Minibinder design against a Bacteroidaceae DUF3836 domain-containing protein

The target is a DUF3836 domain-containing protein from Bacteroidaceae.

Target sequence: MKTMNVFKALAFAALTLVSILNTQALAQENFITNEEVKNNLVVSKTIYKQDGNYLYNHLHYEFAYDDQNRLVSKTATKWDGTADKWVPYFQMTYRYEVGEVVMSYALWNEADQSYNKDVKQTIYELDKDNVPVACRQATEAPALMAERR

Starting binder sequence: MLRVLRRRRVGNAEVEDLEDDDGDKILRVTIFVGDYYFELIGEPYDVAELAAAAMEEVAKAKTDEEAVERGYKALVKLAFKHGESATFSLLRRQ

Modelled complex:
């Protein structure tokens, strides 16, 4: 049992390091992140690009959770370097059903000053431990369709 | 419309730097596994995180079938947890 715990700790550390290095090699960018945590939940994440000694704003994510600590929304803003400000980007919402989660992805529409209503939906299948194990794309749903789904 | 700016190999993956009509950067990563491939596309940061995790899981497998299963499961869990600013597909090579 202690051997398994030590092995898990070593595997976790190695996985974290490999993931960071591979991300930099894949994107060929030096990303720096800052997370805000409340009650052991990440409530926001800011992503910067590093160029030498300078950090440049890039992406900002805000996360909301329900009373069971399940993710119910992710709201993104993107840095507009020309306008020197954060601008709305997209919003994801998660609706939990029995054995499934319906995730809606809505891009911000500048002309309407609101998120798009005819959104792409992804359906995640959950196993008995509420772990996502499969996903599929759904036809765009009307705004009222998925209150119980 | 997406424009390919650069293409490179990273291990068993092809990585493409793309640009959309607004000049925004997009990353596409194609991970080849036997007769299949995973195609990931979206925000460079998010795609790189998904691709790195999937490639690590693929590398642990002993057969192509296990590799596809491991990669798919990793992508499903990470896309759910980190959001869908990056999408992925599992496709069969023609």
């Amino acid at each position: 049992m202690k051997t398994m715990n030590v092995f898990k700790a070593l595997a976790f550390a190695a996985l974290t390091l490999v993931s960071i290095l591979n991300t930099q090699a894949l994107a060929q960018e030096n990303f720096i992140t800052n997370e805000e945590v409340k009650n052991n939940l990440v409530v926001s994440k800011t992503i910067y690009k590093q160029d030498g000694n300078y950090l440049y704003n890039h992406l900002h994510y805000e996360f909301a959770y329900d009373d069971q600590n399940r993710l119910v929304s992710k709201t993104a803003t993107k840095w507009d370097g020309t306008a020197d400000k954060w601008v709305p980007y997209f919003q994801m919402t998660y609706r939990y059903e029995v054995g499934e989660v319906v995730m809606s992805y809505a891009l911000w529409n500048e002309a309407d000053q609101s998120y798009n209503k005819d959104v792409k939906q992804t359906i995640y299948e959950l196993d008995k431990d509420n772990v996502p194990v499969a996903c599929r794309q759904a036809t765009e749903a009307p705004a009222l369709m998925a209150e119980r789904r | 419309m997406l424009r390919v700016l650069r293409r490179r190999r990273v291990g068993n993956a092809e990585v493409e730097d793309l640009e959309d009509d607004d000049g925004d950067k997009i990353l596409r990563v194609t991970i080849f596994v036997g007769d299949y491939y995973f195609e990931l596309i979206g925000e460079p940061y998010d795609v790189a995180e998904l691709a790195a995790a999937a490639m690590e899981e693929v590398a642990k497998a002993k057969t192509d079938e296990e590799a596809v299963e491991r990669g798919y499961k990793a992508l499903v869990k990470l896309a759910f947890k980190h959001g869908e600013s990056a999408t992925f597909s599992l496709l069969r090579r023609q």

All structures and binding effects here are computed predictions, not experimental measurements.

The first variant changes the binder's aspartate 24 to threonine, tyrosine 45 to alanine and glutamate 56 to arginine. With the starting design as the baseline, predicted affinity stays about the same. Position 24 loses its salt bridge to target Lys78. Ala45 still touches target Phe31 and Ile47 but gives up the tyrosine's contacts with Thr33 and Lys45, while Arg56 finds no steady partner. The contacts do not explain why these losses cost so little. The baseline is unchanged.

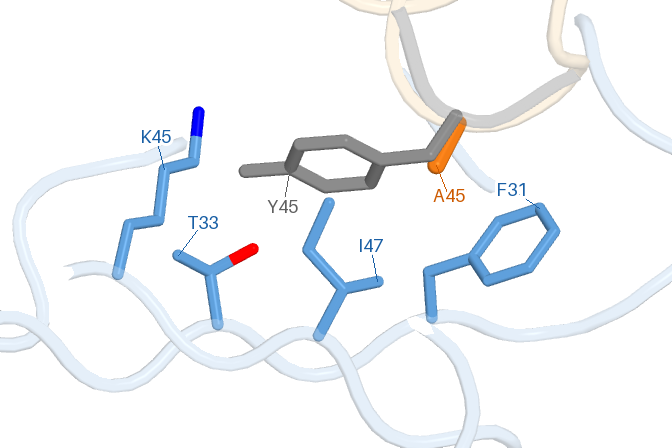
Tyrosine 45 to alanine beside target Phe31, Thr33, Lys45 and Ile47, with the old side chain gray, the new one orange and target residues blue. In every panel, a dashed line is a polar contact in that particular model; the text counts only contacts that most of the models share.

Next come alanine 52 to threonine, lysine 73 to leucine and serine 85 to glycine. Predicted binding is stronger than for the baseline. Thr52 keeps the contact with target Asn22, reaches Ser19 and adds a hydrogen bond to Thr23. Leu73 lays a hydrophobic side chain against target Val133, where lysine had no steady contact, and Gly85 largely lets go of target Phe90. Either new attachment could account for the gain. This variant becomes the baseline.

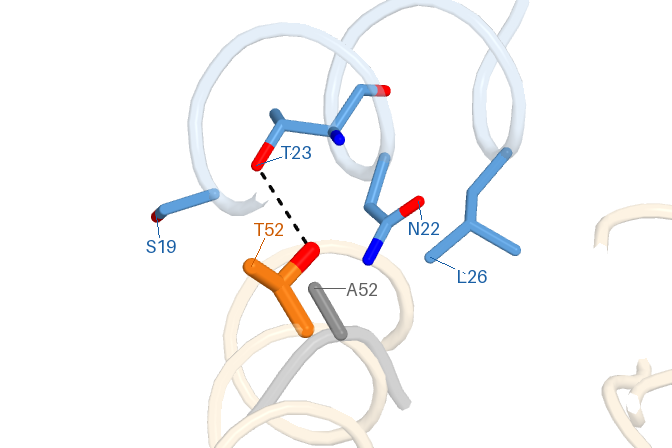
Alanine 52 to threonine, with target Ser19, Asn22, Thr23 and Leu26.

With tyrosine 72 to tryptophan in place, the target is predicted to be engaged less well. Tyr72, in the binder's second helix, rests on target Ala134 and hydrogen bonds to the backbone of Cys135. Tryptophan only leans on Cys135, which suggests that the tyrosine's shape and hydroxyl suit this strand better than a larger ring does. The substitution is dropped.

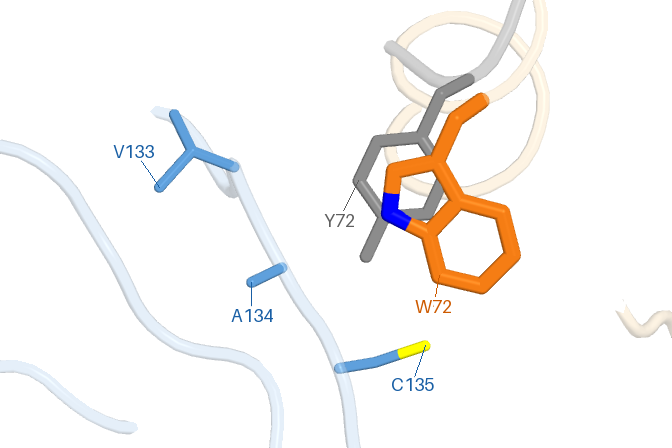
Tyrosine 72 to tryptophan, with target Val133, Ala134 and Cys135.

Combining valine 15 to isoleucine, glutamate 43 to tyrosine and tyrosine 45 to glutamate greatly reduces modelled binding. Tyr43 adds contact with target His58, but Glu45 only grazes target Ile47, leaving the tyrosine's site on Phe31 and Thr33. The binder shifts, and its residues 10, 15 and 55 all lose target Leu26. Since alanine at 45 was tolerated, a charge beside this hydrophobic patch may matter more than the missing ring, though the other substitutions could be responsible. None is kept.

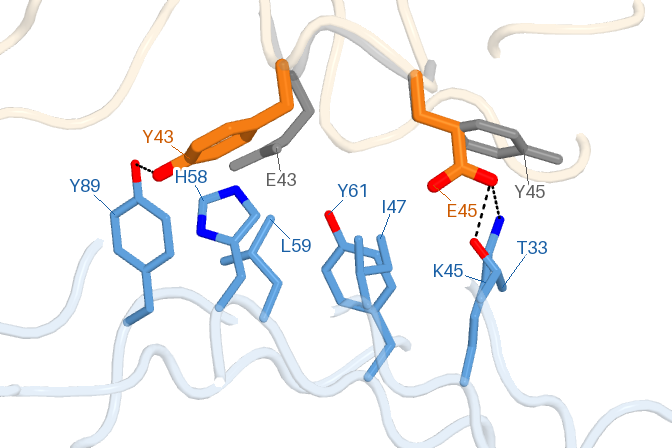
Tyrosine 45 to glutamate and glutamate 43 to tyrosine, with the old binder laid onto the new pose near target Lys45, Ile47, His58, Leu59 and Tyr89.

On its own, glutamate 84 to glycine is predicted to be favorable for binding. The glutamate, in a binder loop, lies against target Tyr105 and Lys120, whereas glycine only brushes Phe90, Met92 and Tyr105. Elsewhere, binder Lys77 gains contact with target Val131, Lys81 hydrogen bonds to target Tyr65, and Glu49 regains a salt bridge to target Lys45. A more flexible loop may let the neighboring helix settle. This is the new baseline.

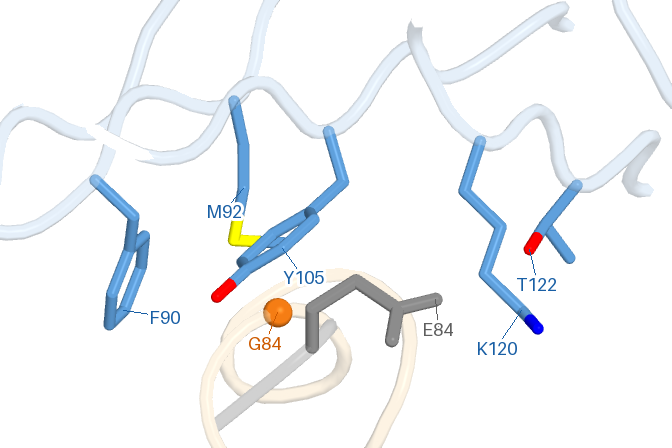
Glutamate 84 to glycine, with target Phe90, Met92, Tyr105 and Lys120.

The binder is then altered by aspartate 17 to asparagine, and its predicted grip stays about as it was. The aspartate, on the second strand, has no steady target contact, and asparagine merely skims target Ala27 and Gln28. Charge seems to matter little at this edge, and the baseline stays.

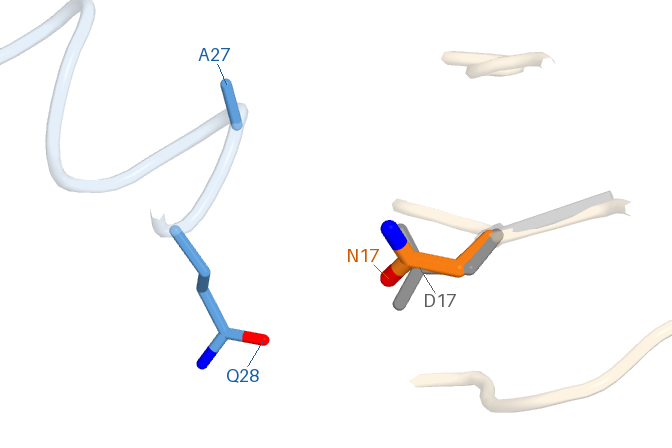
Aspartate 17 to asparagine, with target Ala27 and Gln28.

Aspartate 17 to asparagine, now with glutamate 43 to aspartate and glycine 71 to alanine, keeps computed affinity near baseline. Asp43 still hydrogen bonds to target His58 and touches Leu59, but loses the bond to Tyr89. Position 71 has no steady target contact either way. The shorter acid appears adequate in this loop, but the variant is not adopted.

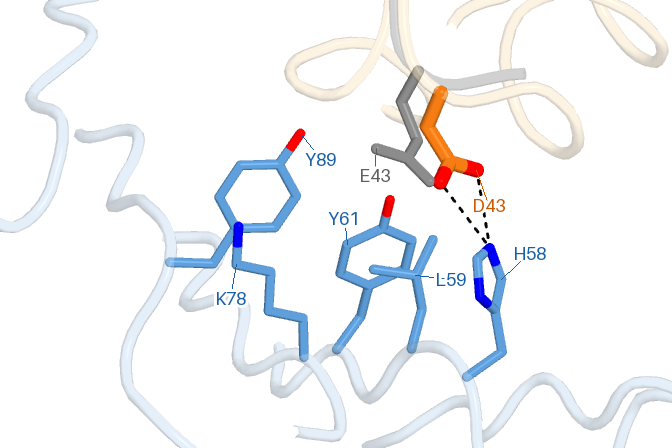
Glutamate 43 to aspartate, with target His58, Leu59, Lys78 and Tyr89.

For arginine 8 to serine, glutamate 43 to valine, phenylalanine 80 to tryptophan and histidine 82 to tyrosine together, modelled binding strength is far below baseline. Ser8 loses the arginine's hydrogen bonds to target Gln28 and the Leu26 backbone. Val43 trades hydrogen bonds to target His58 and Tyr89 for nonpolar contact with Tyr89 and Phe90. Trp80 stays in the pocket around target Tyr94, Val101, Tyr124 and Pro132 and also reaches Tyr96, while Tyr82 makes a backbone hydrogen bond with target Lys74. The lost side-chain hydrogen bonds may outweigh these additions. All are discarded.

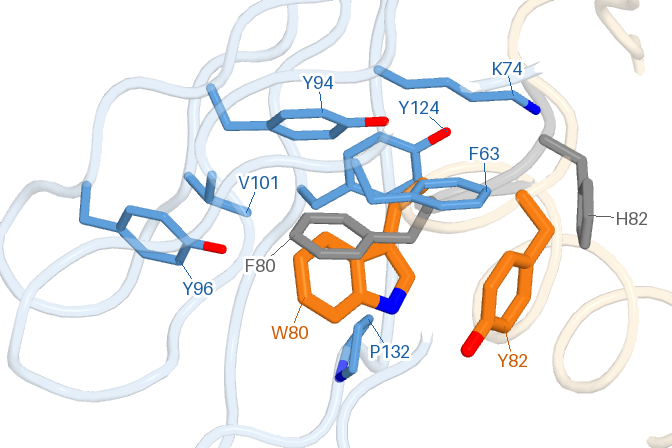
Phenylalanine 80 to tryptophan and histidine 82 to tyrosine, with target Lys74, Tyr94, Tyr96, Val101, Tyr124 and Pro132.

With arginine 8, leucine 27 and methionine 55 each changed to tyrosine, predicted engagement is much worse. Tyr8 touches target Glu29 in place of the arginine's hydrogen bonds, Tyr27 loses target Ala27, and Tyr55 loses target Leu26. The pose moves, pulling binder Val10 and Val15 off Leu26 too. The rings are probably too bulky together for this end of the target helix, and the baseline stands.

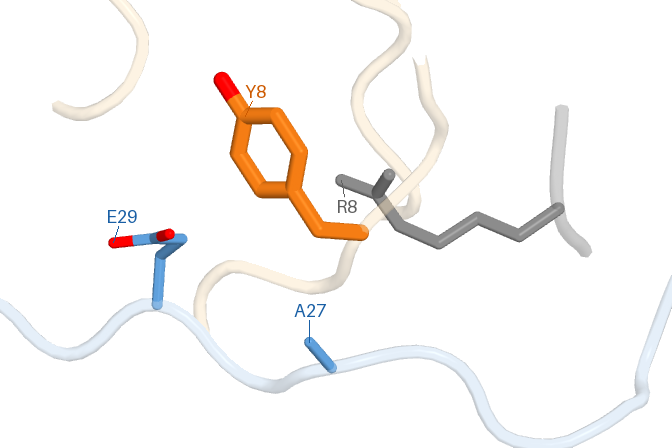
Arginine 8 to tyrosine, with the old binder laid onto the new pose near target Ala27 and Glu29.

Changing methionine 55 to phenylalanine, lysine 77 to glutamate and phenylalanine 80 to tyrosine reduces predicted binding. Phe55 contacts target Leu21 instead of Leu26, which binder Val15 also loses, and Glu77 gives up the lysine's contact with target Val131. Tyr80 keeps the pocket and adds hydrogen bonds to target Tyr96 and Tyr124, apparently not enough to compensate. The variant is set aside.

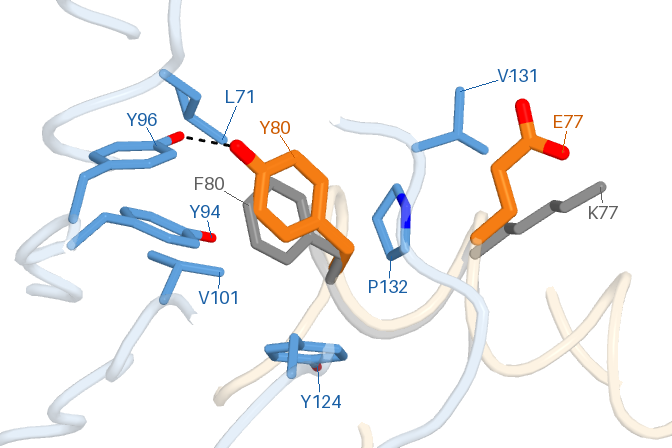
Phenylalanine 80 to tyrosine and lysine 77 to glutamate, with target Tyr94, Tyr96, Tyr124, Val131 and Pro132.

Together, arginine 6 to histidine, alanine 51 to serine, phenylalanine 80 to leucine and glycine 83 to alanine are predicted to be strongly unfavorable. His6 loses a hydrogen bond to target Gln28, while positions 51 and 83 remain marginal. Leu80 touches the same pocket residues as phenylalanine but lacks its backbone hydrogen bond to target Tyr94, and binder Lys81 comes away from target Phe63, Tyr65 and Leu71. Leucine may seat this helix end less well, although no variant isolates it. Nothing is carried forward.

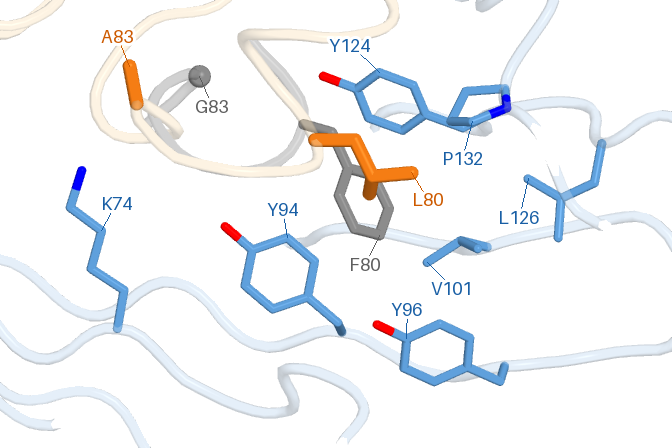
Phenylalanine 80 to leucine and glycine 83 to alanine, with target Lys74, Tyr94, Val101, Tyr124 and Pro132.

The next variant carries arginine 8 to isoleucine, lysine 81 to glutamate, glycine 83 to alanine and phenylalanine 88 to tyrosine. Its modelled grip loosens. Ile8 cannot replace the arginine's hydrogen bonds. Glu81 keeps a backbone bond to target Lys74 but leaves Phe63, Tyr65 and Leu71. Ala83 gains target Lys74 and Met92, and Tyr88 moves from target Cys135 to Ala146. Losing Arg8 is again a plausible cause, and the baseline is retained.

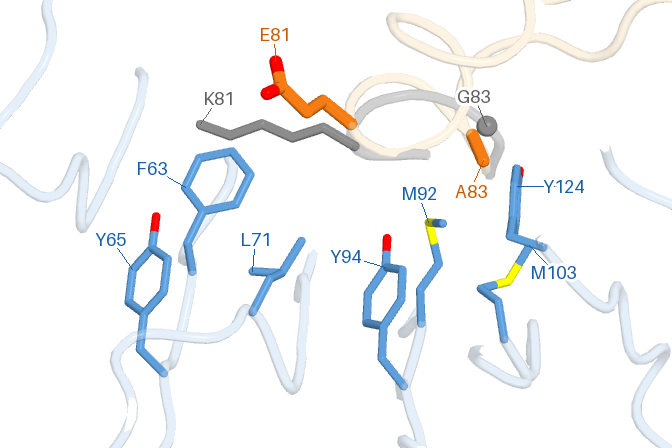
Lysine 81 to glutamate and glycine 83 to alanine, with target Phe63, Tyr65, Leu71 and Met92.

Aspartate 17 to asparagine, alanine 53 to leucine, alanine 74 to lysine and lysine 81 to threonine together raise predicted affinity. Asn17 is still peripheral, positions 53 and 74 make no steady target contact, and Thr81 only grazes target Phe63, Leu71 and Lys74, which the lysine contacted firmly. Meanwhile binder Glu43 gains a salt bridge to target Lys78 and Phe80 reaches target Tyr96, though binder Met55 loses target Leu26. The benefit seems indirect, as the substituted residues' own contacts do not explain it. This variant becomes the baseline.

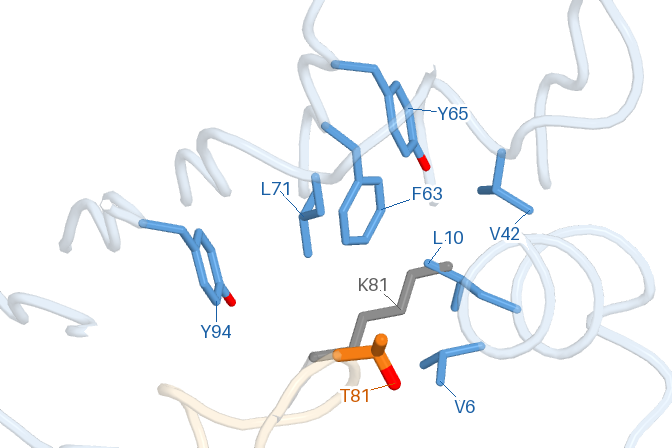
Lysine 81 to threonine, with target Phe63, Tyr65, Leu71 and Tyr94.

With proline 44 to methionine, computed binding strength is lower than baseline. Methionine rests on target Ala27, which proline only brushes, but neighboring binder Glu43 loses target Lys78 and Tyr89 and bonds to His58 instead. The rigid proline at the start of the first helix may help position that acid, and it is retained.

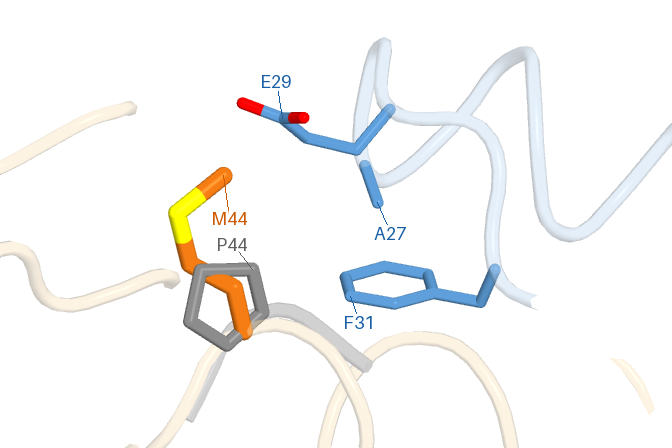
Proline 44 to methionine, with target Ala27, Glu29 and Phe31.

With valine 76 to histidine, leucine 78 to serine and glycine 83 to serine, predicted engagement is far worse, and the complex cannot be modelled reliably enough to assign new contacts. In the baseline, Val76 nestles against target Tyr124, Pro132, Val133 and Ala134, Gly83 makes a backbone bond with target Lys74, and Leu78 has no steady target contact. A larger, polar histidine may not fit the valine's site, or Ser78 may destabilize the binder itself. The variant is rejected.

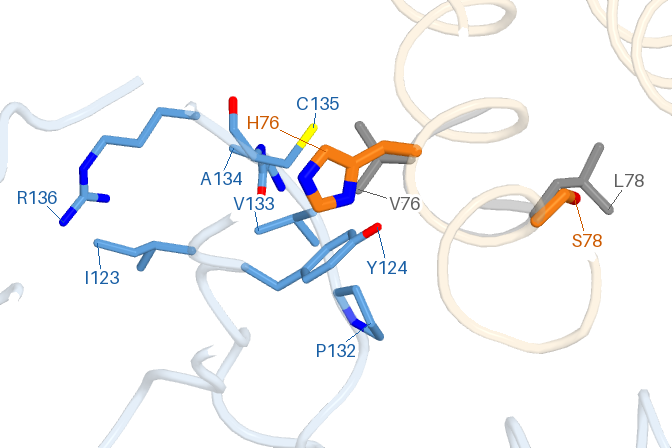
Valine 76 to histidine and leucine 78 to serine, with the variant laid onto the earlier pose near target Tyr124, Pro132, Val133 and Ala134.

The best design overall is the last baseline, which has a confidently modelled interface and is predicted to bind far better than the start. Its substitutions leave it with Asn17, Thr52, Leu53, Leu73, Lys74, Thr81, Gly84 and Gly85.

Final binder sequence: MLRVLRRRRVGNAEVENLEDDDGDKILRVTIFVGDYYFELIGEPYDVAELATLAMEEVAKAKTDEEAVERGYLKLVKLAFTHGGGATFSLLRRQ

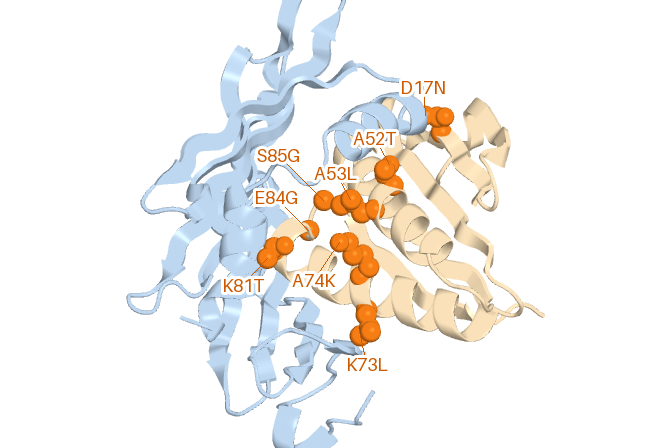
The whole final complex, with the target pale blue, the binder pale orange and side chains that differ from the start as orange spheres.

The predictions favor a binder whose second helix presents a largely hydrophobic face: Phe80 in the target's tyrosine-rich pocket, a compact Val76 by target Pro132, Leu73 on target Val133, and Tyr72 bonded to the target's Cys135 backbone. Glycine suits the following loop, most clearly at position 84. Elsewhere they favor Arg8 hydrogen bonding at the end of the target helix, aliphatic side chains around target Leu26, a small polar Thr52 by target Asn22, and an acid at 43 followed by proline. Binder Tyr45 covers target Phe31 and Ile47, although alanine appears tolerable there.

The clearest things to avoid are tryptophan at 72 and methionine at 44, each predicted to weaken binding on its own. Replacing Arg8, Phe80 or Gly83, or putting an aromatic ring at 55, glutamate at 45 or histidine at 76, also accompanies weaker predicted binding, but only in combination with other substitutions, so these warnings are less certain.